Target, an ACB domain-containing protein from Oppiidae (possibly a single domain of it): MTTSAEQRFEAAVRVIRALPKSGHYKPTDELRLQFYAYYKQATDGPNTTKKPAFYDLVGKYKWEAWSRLGDTSREEAMEGYVRVFVESLKNMMVAEEDRDVFEPLAPFKEYLPDQSQQEV

Starting binder, a nanobody of 116 residues: EVQLQASGGGLVQAGGSLRLSCAASRSIADIFVLGWYRQAPGKQRELVASISIDRITAYPDSVKGRFAISRDNAENTVYLQMNSLKPEDTAVYYCNTQRVDEPPFWGQGTQVTVSS

Predicted starting complex, target first:
Amino acid sequence: MTTSAEQRFEAAVRVIRALPKSGHYKPTDELRLQFYAYYKQATDGPNTTKKPAFYDLVGKYKWEAWSRLGDTSREEAMEGYVRVFVESLKNMMVAEEDRDVFEPLAPFKEYLPDQSQQEV
Amino acid sequence: EVQLQASGGGLVQAGGSLRLSCAASRSIADIFVLGWYRQAPGKQRELVASISIDRITAYPDSVKGRFAISRDNAENTVYLQMNSLKPEDTAVYYCNTQRVDEPPFWGQGTQVTVSS
Repeated sequence: MTTSAEQRFEAAVRVIRALPKSGHYKPTDELRLQFYAYYKQATDGPNTTKKPAFYDLVGKYKWEAWSRLGDTSREEAMEGYVRVFVESLKNMMVAEEDRDVFEPLAPFKEYLPDQSQQEV
Repeated sequence: EVQLQASGGGLVQAGGSLRLSCAASRSIADIFVLGWYRQAPGKQRELVASISIDRITAYPDSVKGRFAISRDNAENTVYLQMNSLKPEDTAVYYCNTQRVDEPPFWGQGTQVTVSS
């Protein structure tokens, strides 16, 4: 269902943006590039922008990561974003003070980190 | 955090070669981009080589074909092989690291002097 994929995508984006940078969630640069690329494909479609100057190191690799998605559809990109996000949450410990950050995922409880193992 | 030490500079005649090393105090295996820069007296610092975690490289036209960057994650070292050196390559050479969404971290430089 196209609407359901959009709802999951927007929930995942909201959670990613709200996660504290000093918390337990510390994605690698490769993972950050995957989030960036899927987000851009989902929101802007295939990359038609000019390649950044070579001295813009991170910009060049962001541009290339987005370009590699080619003609991946909007819905496929949204599903990709959610898949990578859910994978990144495996083995994550959720601190009690961070529980509210995951509220947007409540309707999609199969994506939540295992909070029954979190002790206070 | 990571500390970087560039070495291998020196005096060399035009047409010669040098290999620069940049040793890191920590693992570089998860560092997204490593770069070599140079700064000649009175000039802005400029990029001369970059290498990604996937070993994708980039060079400006001024050094393309003459310089080669490589990374050795097991030795925590990045290298710059400089061939066919010209007097205009005379500069202090620096290495740096850059993570996604963080400012670059710079090492100490090493002097390269190319005599005519």

The site combines a mostly hydrophobic surface of the target (Leu33, Phe54, Tyr55, Leu57, Val58, Tyr61) with the charged residues Asp29, Arg32, Lys60 and Lys62. Phe54 and Tyr55 lie in a loop, the rest in helices. The nanobody, numbered sequentially along its chain, meets this site with all three CDR loops and some framework.

All structures and changes in binding here are computed, not measured. Each mutant is built on and compared with the reference, the best design so far.

The first substitution is A58Q in CDR2, where the binder's Ala58 only grazes the target's Lys60. Swapping it in is predicted to leave an equally good binder. The glutamine reaches the target's Phe54, Tyr55 and Leu57, while the binder's Gln98 loses the target's Val58, so gain and loss may cancel. The starting design remains the reference.

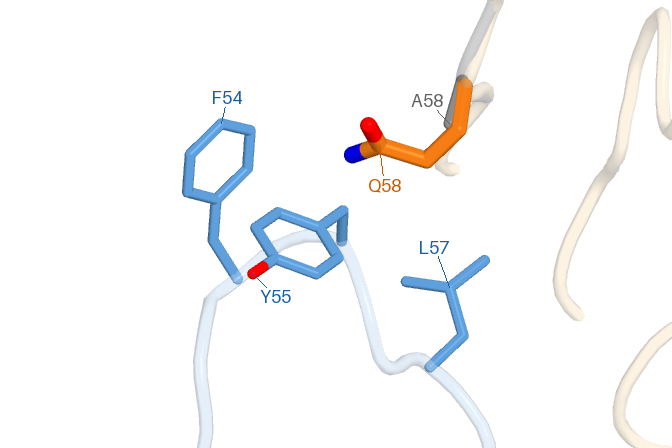
A58Q near the target's Phe54, Tyr55 and Leu57, with the old side chain overlaid in gray, the new one in orange and target residues in blue. These views use one predicted model apiece and draw its polar contacts as dashes; some don't hold up in repeat predictions, and the text doesn't count them.

F32N alters CDR1, where the binder's Phe32 rests against the target's Asp29, Leu33 and Tyr61. This mutant underperforms the reference in the prediction. It yields no reliable pose, but a polar amide is plausibly a poor partner for the nonpolar faces of leucine and tyrosine.

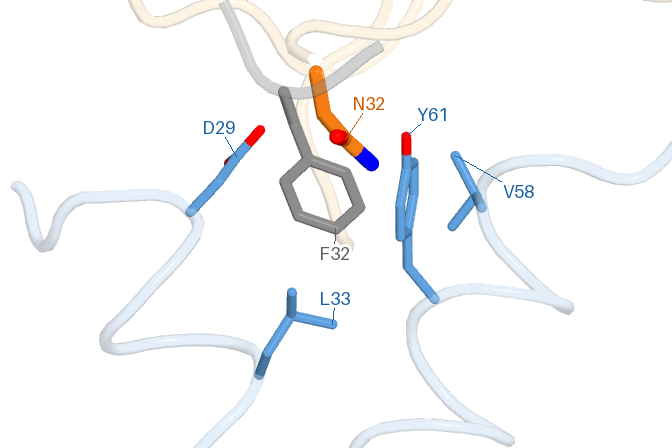
F32N with the target's Asp29, Leu33, Val58 and Tyr61.

V100K changes CDR3. The binder's Val100 nestles among the target's Asp29, Arg32, Leu33 and Val58, and makes a backbone hydrogen bond to Asp29. The modelled interaction is weakened. The mutant's placement is uncertain, though a long, positive side chain probably fits badly in a partly hydrophobic spot beside an arginine.

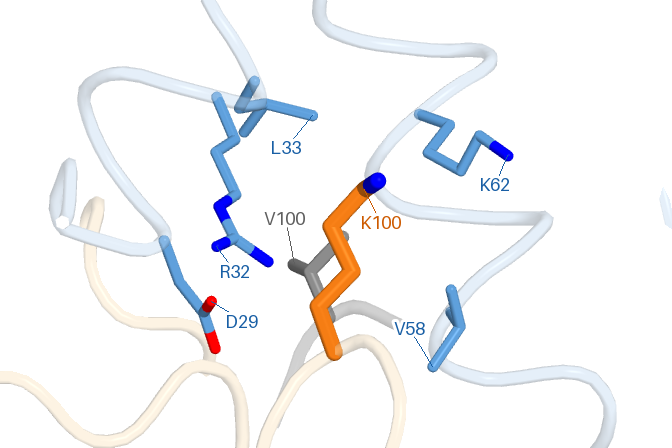
V100K with the target's Asp29, Arg32, Leu33, Val58 and Lys62.

S50Y enlarges a CDR2 serine that touches the target's Leu57. This binder is expected to bind about as avidly as the reference, which stays unchanged. With no dependable pose, it is unclear where the ring goes.

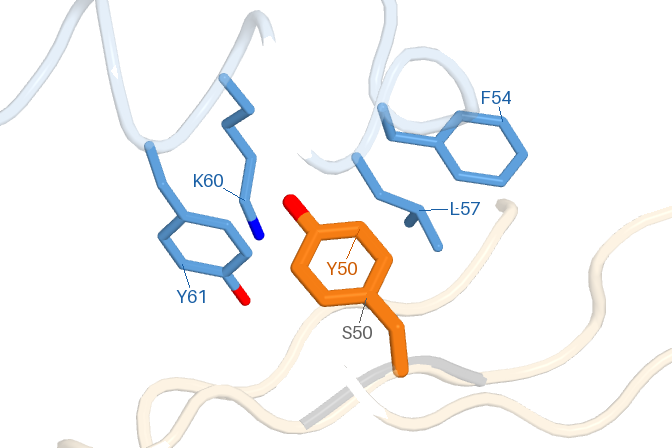
S50Y overlaid on the earlier pose, near the target's Phe54, Leu57, Lys60 and Tyr61.

F32G removes the binder side chain that lies against the target's Asp29, Leu33 and Tyr61. The predicted verdict is impairment. The pose is unresolved, but glycine offers nothing to cover that surface and may also loosen the loop.

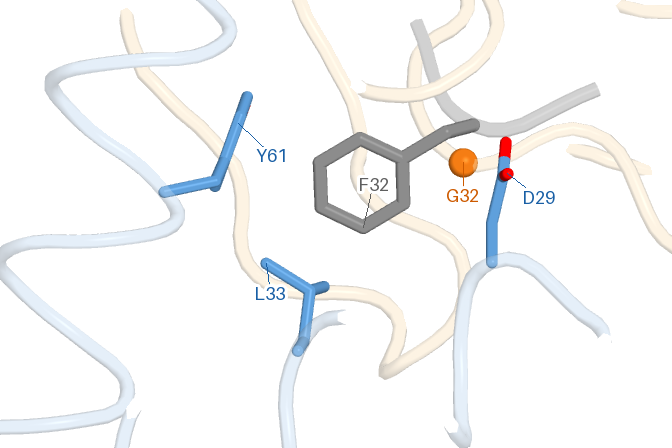
F32G with the target's Asp29, Leu33 and Tyr61.

I56V trims a methyl group from the binder's Ile56, a CDR2 residue that leans on the target's Tyr61 and hydrogen-bonds to it through the backbone. The swap should leave predicted binding much as it was, and it is not kept. The new contacts are uncertain, but the extra methyl seems dispensable.

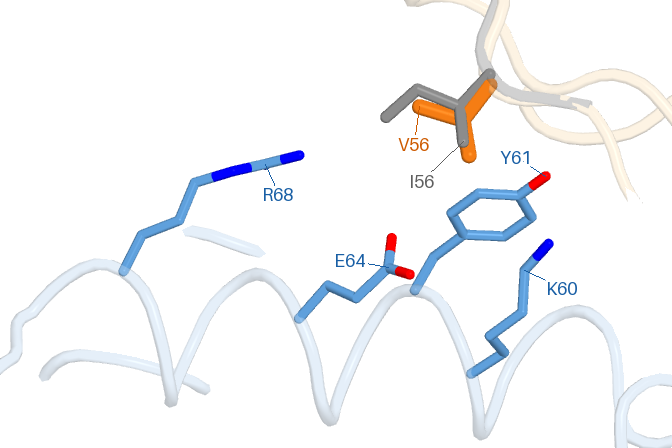
I56V overlaid on the earlier pose, near the target's Lys60, Tyr61, Glu64 and Arg68.

V100H puts an imidazole ring where the binder's valine meets the target's Asp29, Arg32, Leu33 and Val58. Its computed standing is below the reference. No trustworthy pose emerges; like lysine, histidine may be too large and too polar here.

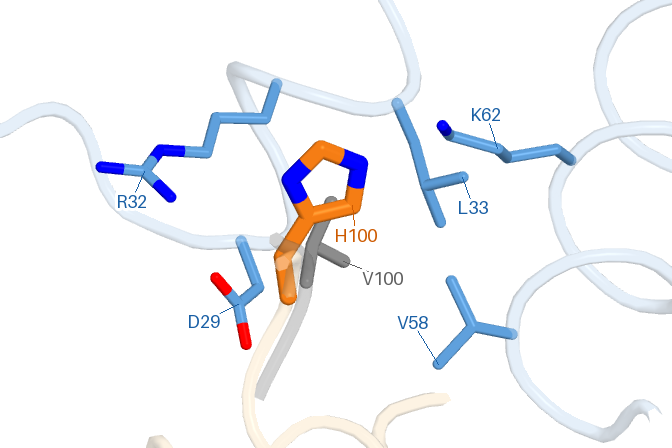
V100H with the target's Asp29, Arg32, Leu33, Val58 and Lys62.

S52E adds a negative charge in CDR2, where the binder's Ser52 touches the target's Tyr61. The predicted interaction is weaker. The mutant cannot be placed with confidence, but one possible cause is the cost of stripping water from a carboxylate beside an aromatic ring.

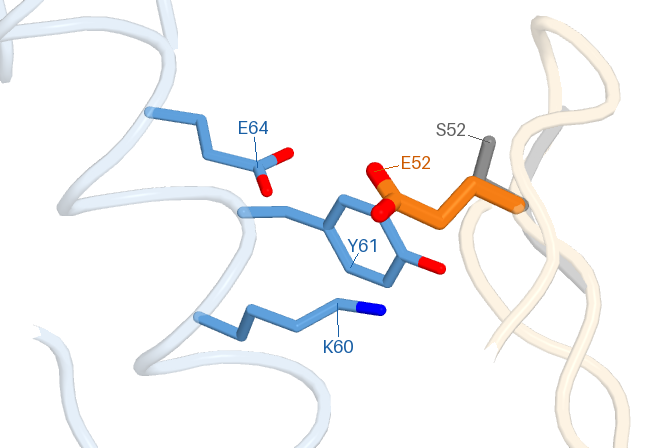
S52E overlaid on the earlier pose, near the target's Lys60, Tyr61 and Glu64.

V100N offers a small, neutral amide in place of the valine that contacts the target's Asp29, Arg32, Leu33 and Val58. This mutant is expected to bind less avidly, and its pose is uncertain. Asparagine is close to valine in size, so the likeliest thread linking it with lysine and histidine is the loss of a compact hydrophobic group.

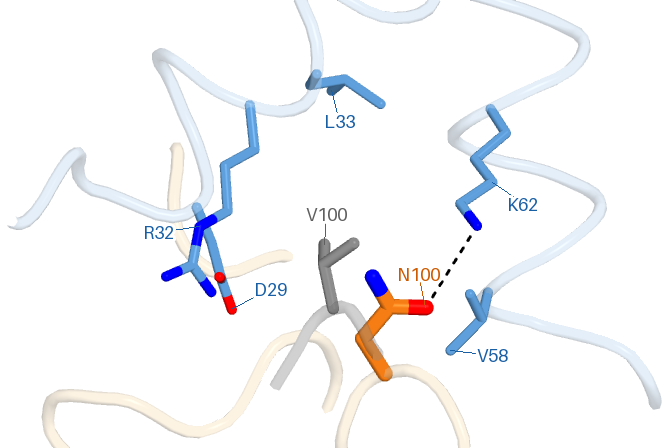
V100N with the target's Asp29, Arg32, Leu33, Val58 and Lys62.

S52L makes the binder's serine beside the target's Tyr61 larger and nonpolar. The computed verdict is no real change, and the reference stands. Leucine keeps the Tyr61 contact; elsewhere, the binder's Val100 gains a backbone hydrogen bond to the target's Arg32 and the binder's Val33 loses Tyr61. Since leucine is tolerated, glutamate's trouble was probably charge more than bulk.

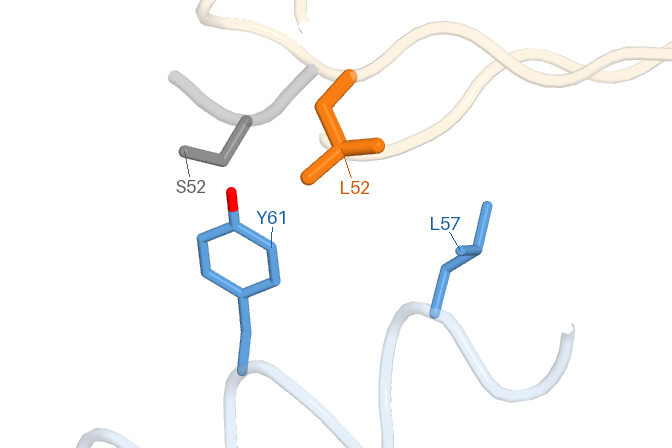
S52L with the target's Leu57 and Tyr61.

V33M lengthens a CDR1 valine that sits against the target's Leu57 and Tyr61. The swap is predicted to give an equally good binder and is not carried forward. Methionine keeps those neighbors and adds the target's Val58, a benefit perhaps offset by the cost of immobilizing a flexible chain.

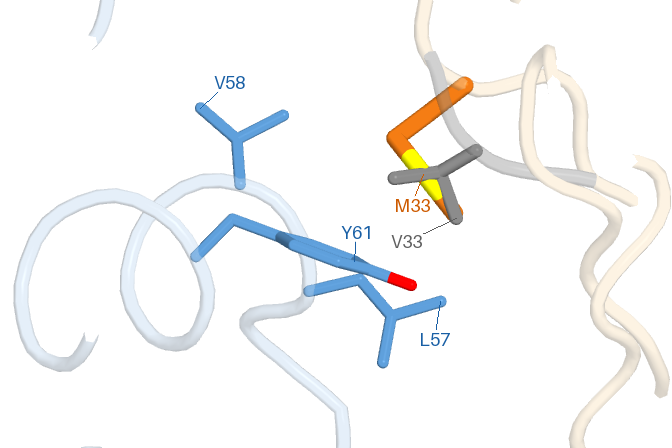
V33M with the target's Leu57, Val58 and Tyr61.

F32V replaces the binder's ring against the target's Asp29, Leu33 and Tyr61 with a small branched side chain. It outperforms the reference by a wide predicted margin and becomes the new reference.

Valine gives up Leu33, keeps Asp29 and Tyr61, and gains a backbone hydrogen bond to Asp29. The binder's Asp30, Ile53 and Ala58 now reach the target's Thr28, Tyr61 and Leu57 respectively, while its Val33 loses Tyr61 and its Gln98 loses the target's Val58. A smaller side chain may let the loop settle better, provided it still supplies the hydrophobic surface that asparagine and glycine lack.

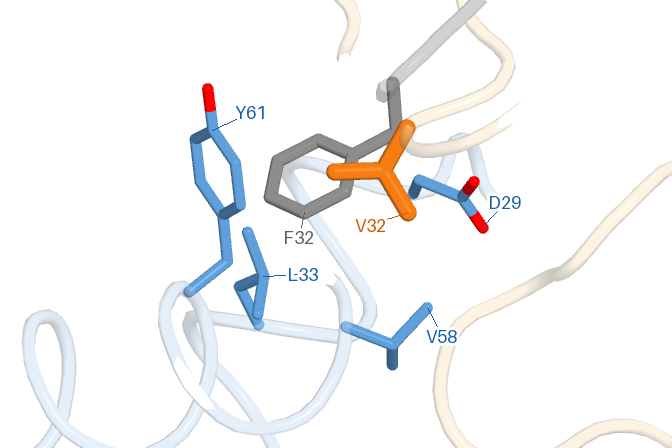
F32V with the target's Asp29, Leu33, Val58 and Tyr61.

D101K reverses the charge of the binder's Asp101, which forms a salt bridge from CDR3 to the target's Lys62. The modelled interaction is greatly weakened. The new lysine only skims the target's Lys21 and Arg32. The binder's Val100 also loses its hydrogen bond and packing with Asp29, and its Glu102 no longer rests on Arg32. Repulsion from these positive target residues probably displaces the loop.

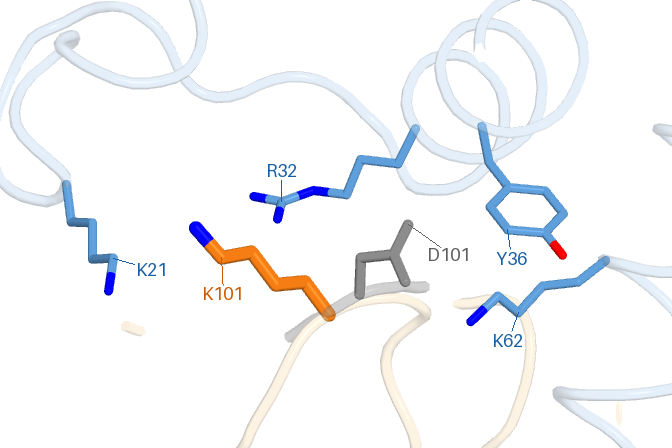
D101K with the target's Lys21, Arg32, Tyr36 and Lys62.

E102L removes a CDR3 charge: the binder's Glu102 both lies along the target's Arg32 and forms a salt bridge with it. The mutant is expected to bind more avidly and becomes the reference, now F32V/E102L. Leucine keeps the packing without the bridge. Salt bridges can be worth little once the cost of displacing water is paid, and the arginine's hydrocarbon stem may suit a nonpolar partner.

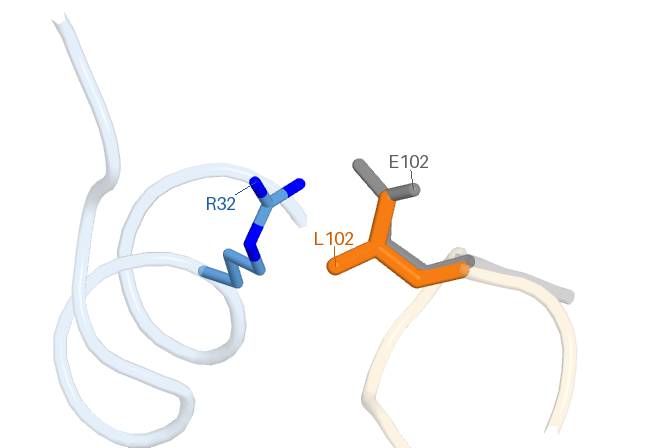
E102L with the target's Arg32.

I31L shifts the branch point of the binder's Ile31, a CDR1 residue that just brushes the target's Asp29. The predicted verdict is severe impairment. No reliable pose results, and so marginal a contact does not explain the loss. Isoleucine may instead support the loop's shape.

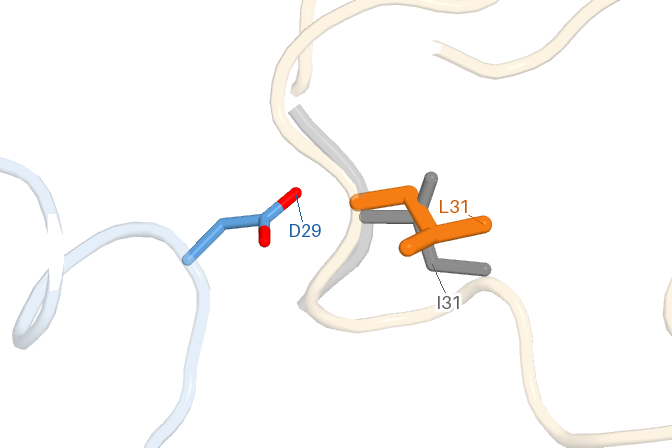
I31L with the target's Asp29.

V32L adds a carbon to the binder's Val32, which touches the target's Asp29 and Tyr61 and has a backbone hydrogen bond to Asp29. The swap is predicted to make a stronger binder, and it is carried forward. Leucine retains these interactions and also reaches the target's Leu33 and Val58. It appears to fill the space better than valine without the rigid bulk of phenylalanine.

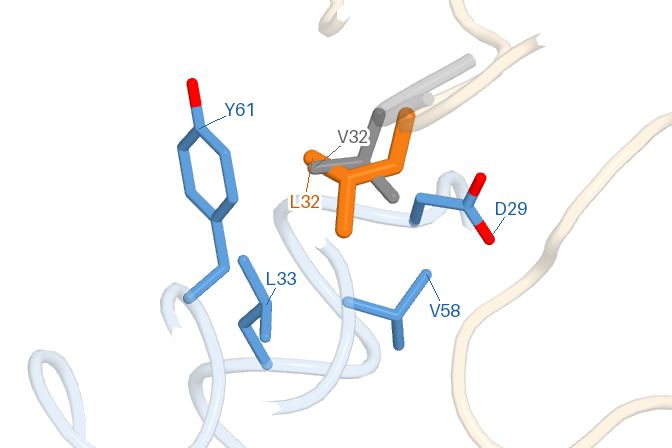
V32L with the target's Asp29, Leu33, Val58 and Tyr61.

D101N neutralizes the binder's aspartate that pairs with the target's Lys62. The mutant roughly matches the reference in the prediction, so aspartate stays. Asparagine makes a hydrogen bond to Lys62 in place of the salt bridge, suggesting that an acceptor is enough here, whereas a positive charge is poorly tolerated.

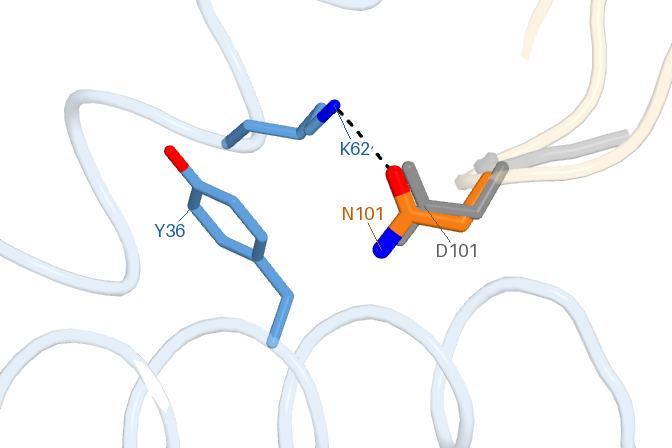
D101N with the target's Tyr36 and Lys62.

The best design overall is F32L/E102L relative to the start. It is predicted to bind far better than the starting nanobody, with moderate confidence in the modelled interface.

Final sequence: EVQLQASGGGLVQAGGSLRLSCAASRSIADILVLGWYRQAPGKQRELVASISIDRITAYPDSVKGRFAISRDNAENTVYLQMNSLKPEDTAVYYCNTQRVDLPPFWGQGTQVTVSS

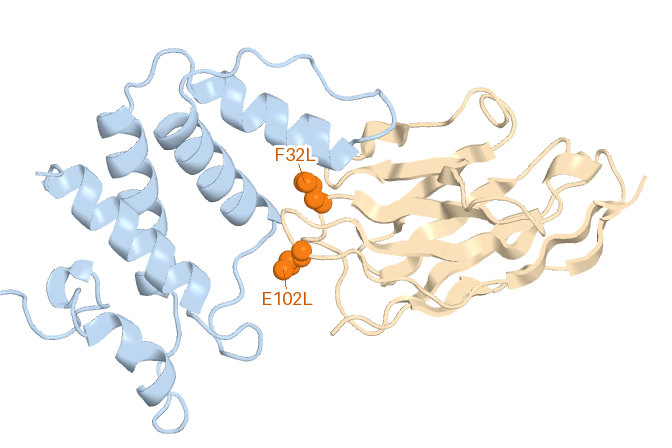
The final complex, with the target in pale blue, the binder in pale orange and the side chains that differ from the start as orange spheres.

For this target, the predictions favor aliphatic side chains at binder positions 32 and 100, both touching the target's Leu33 and both making backbone hydrogen bonds to its Asp29. Leucine does best of those tried at 32, where it also covers the target's Val58 and Tyr61, and valine does best at 100. In CDR3 they also favor aspartate or asparagine at 101, facing the target's Lys62, and leucine over glutamate at 102, against its Arg32. Isoleucine is worth keeping at 31, despite its slight contact.

Binder positions 33, 50, 56 and 58 accept the substitutions tried without a clear predicted gain, as does 52 with leucine, so extra contacts alone are a poor guide. The predictions argue against polar or charged residues at 100, asparagine or glycine at 32 and glutamate at 52, and most strongly against lysine at 101 and leucine at 31.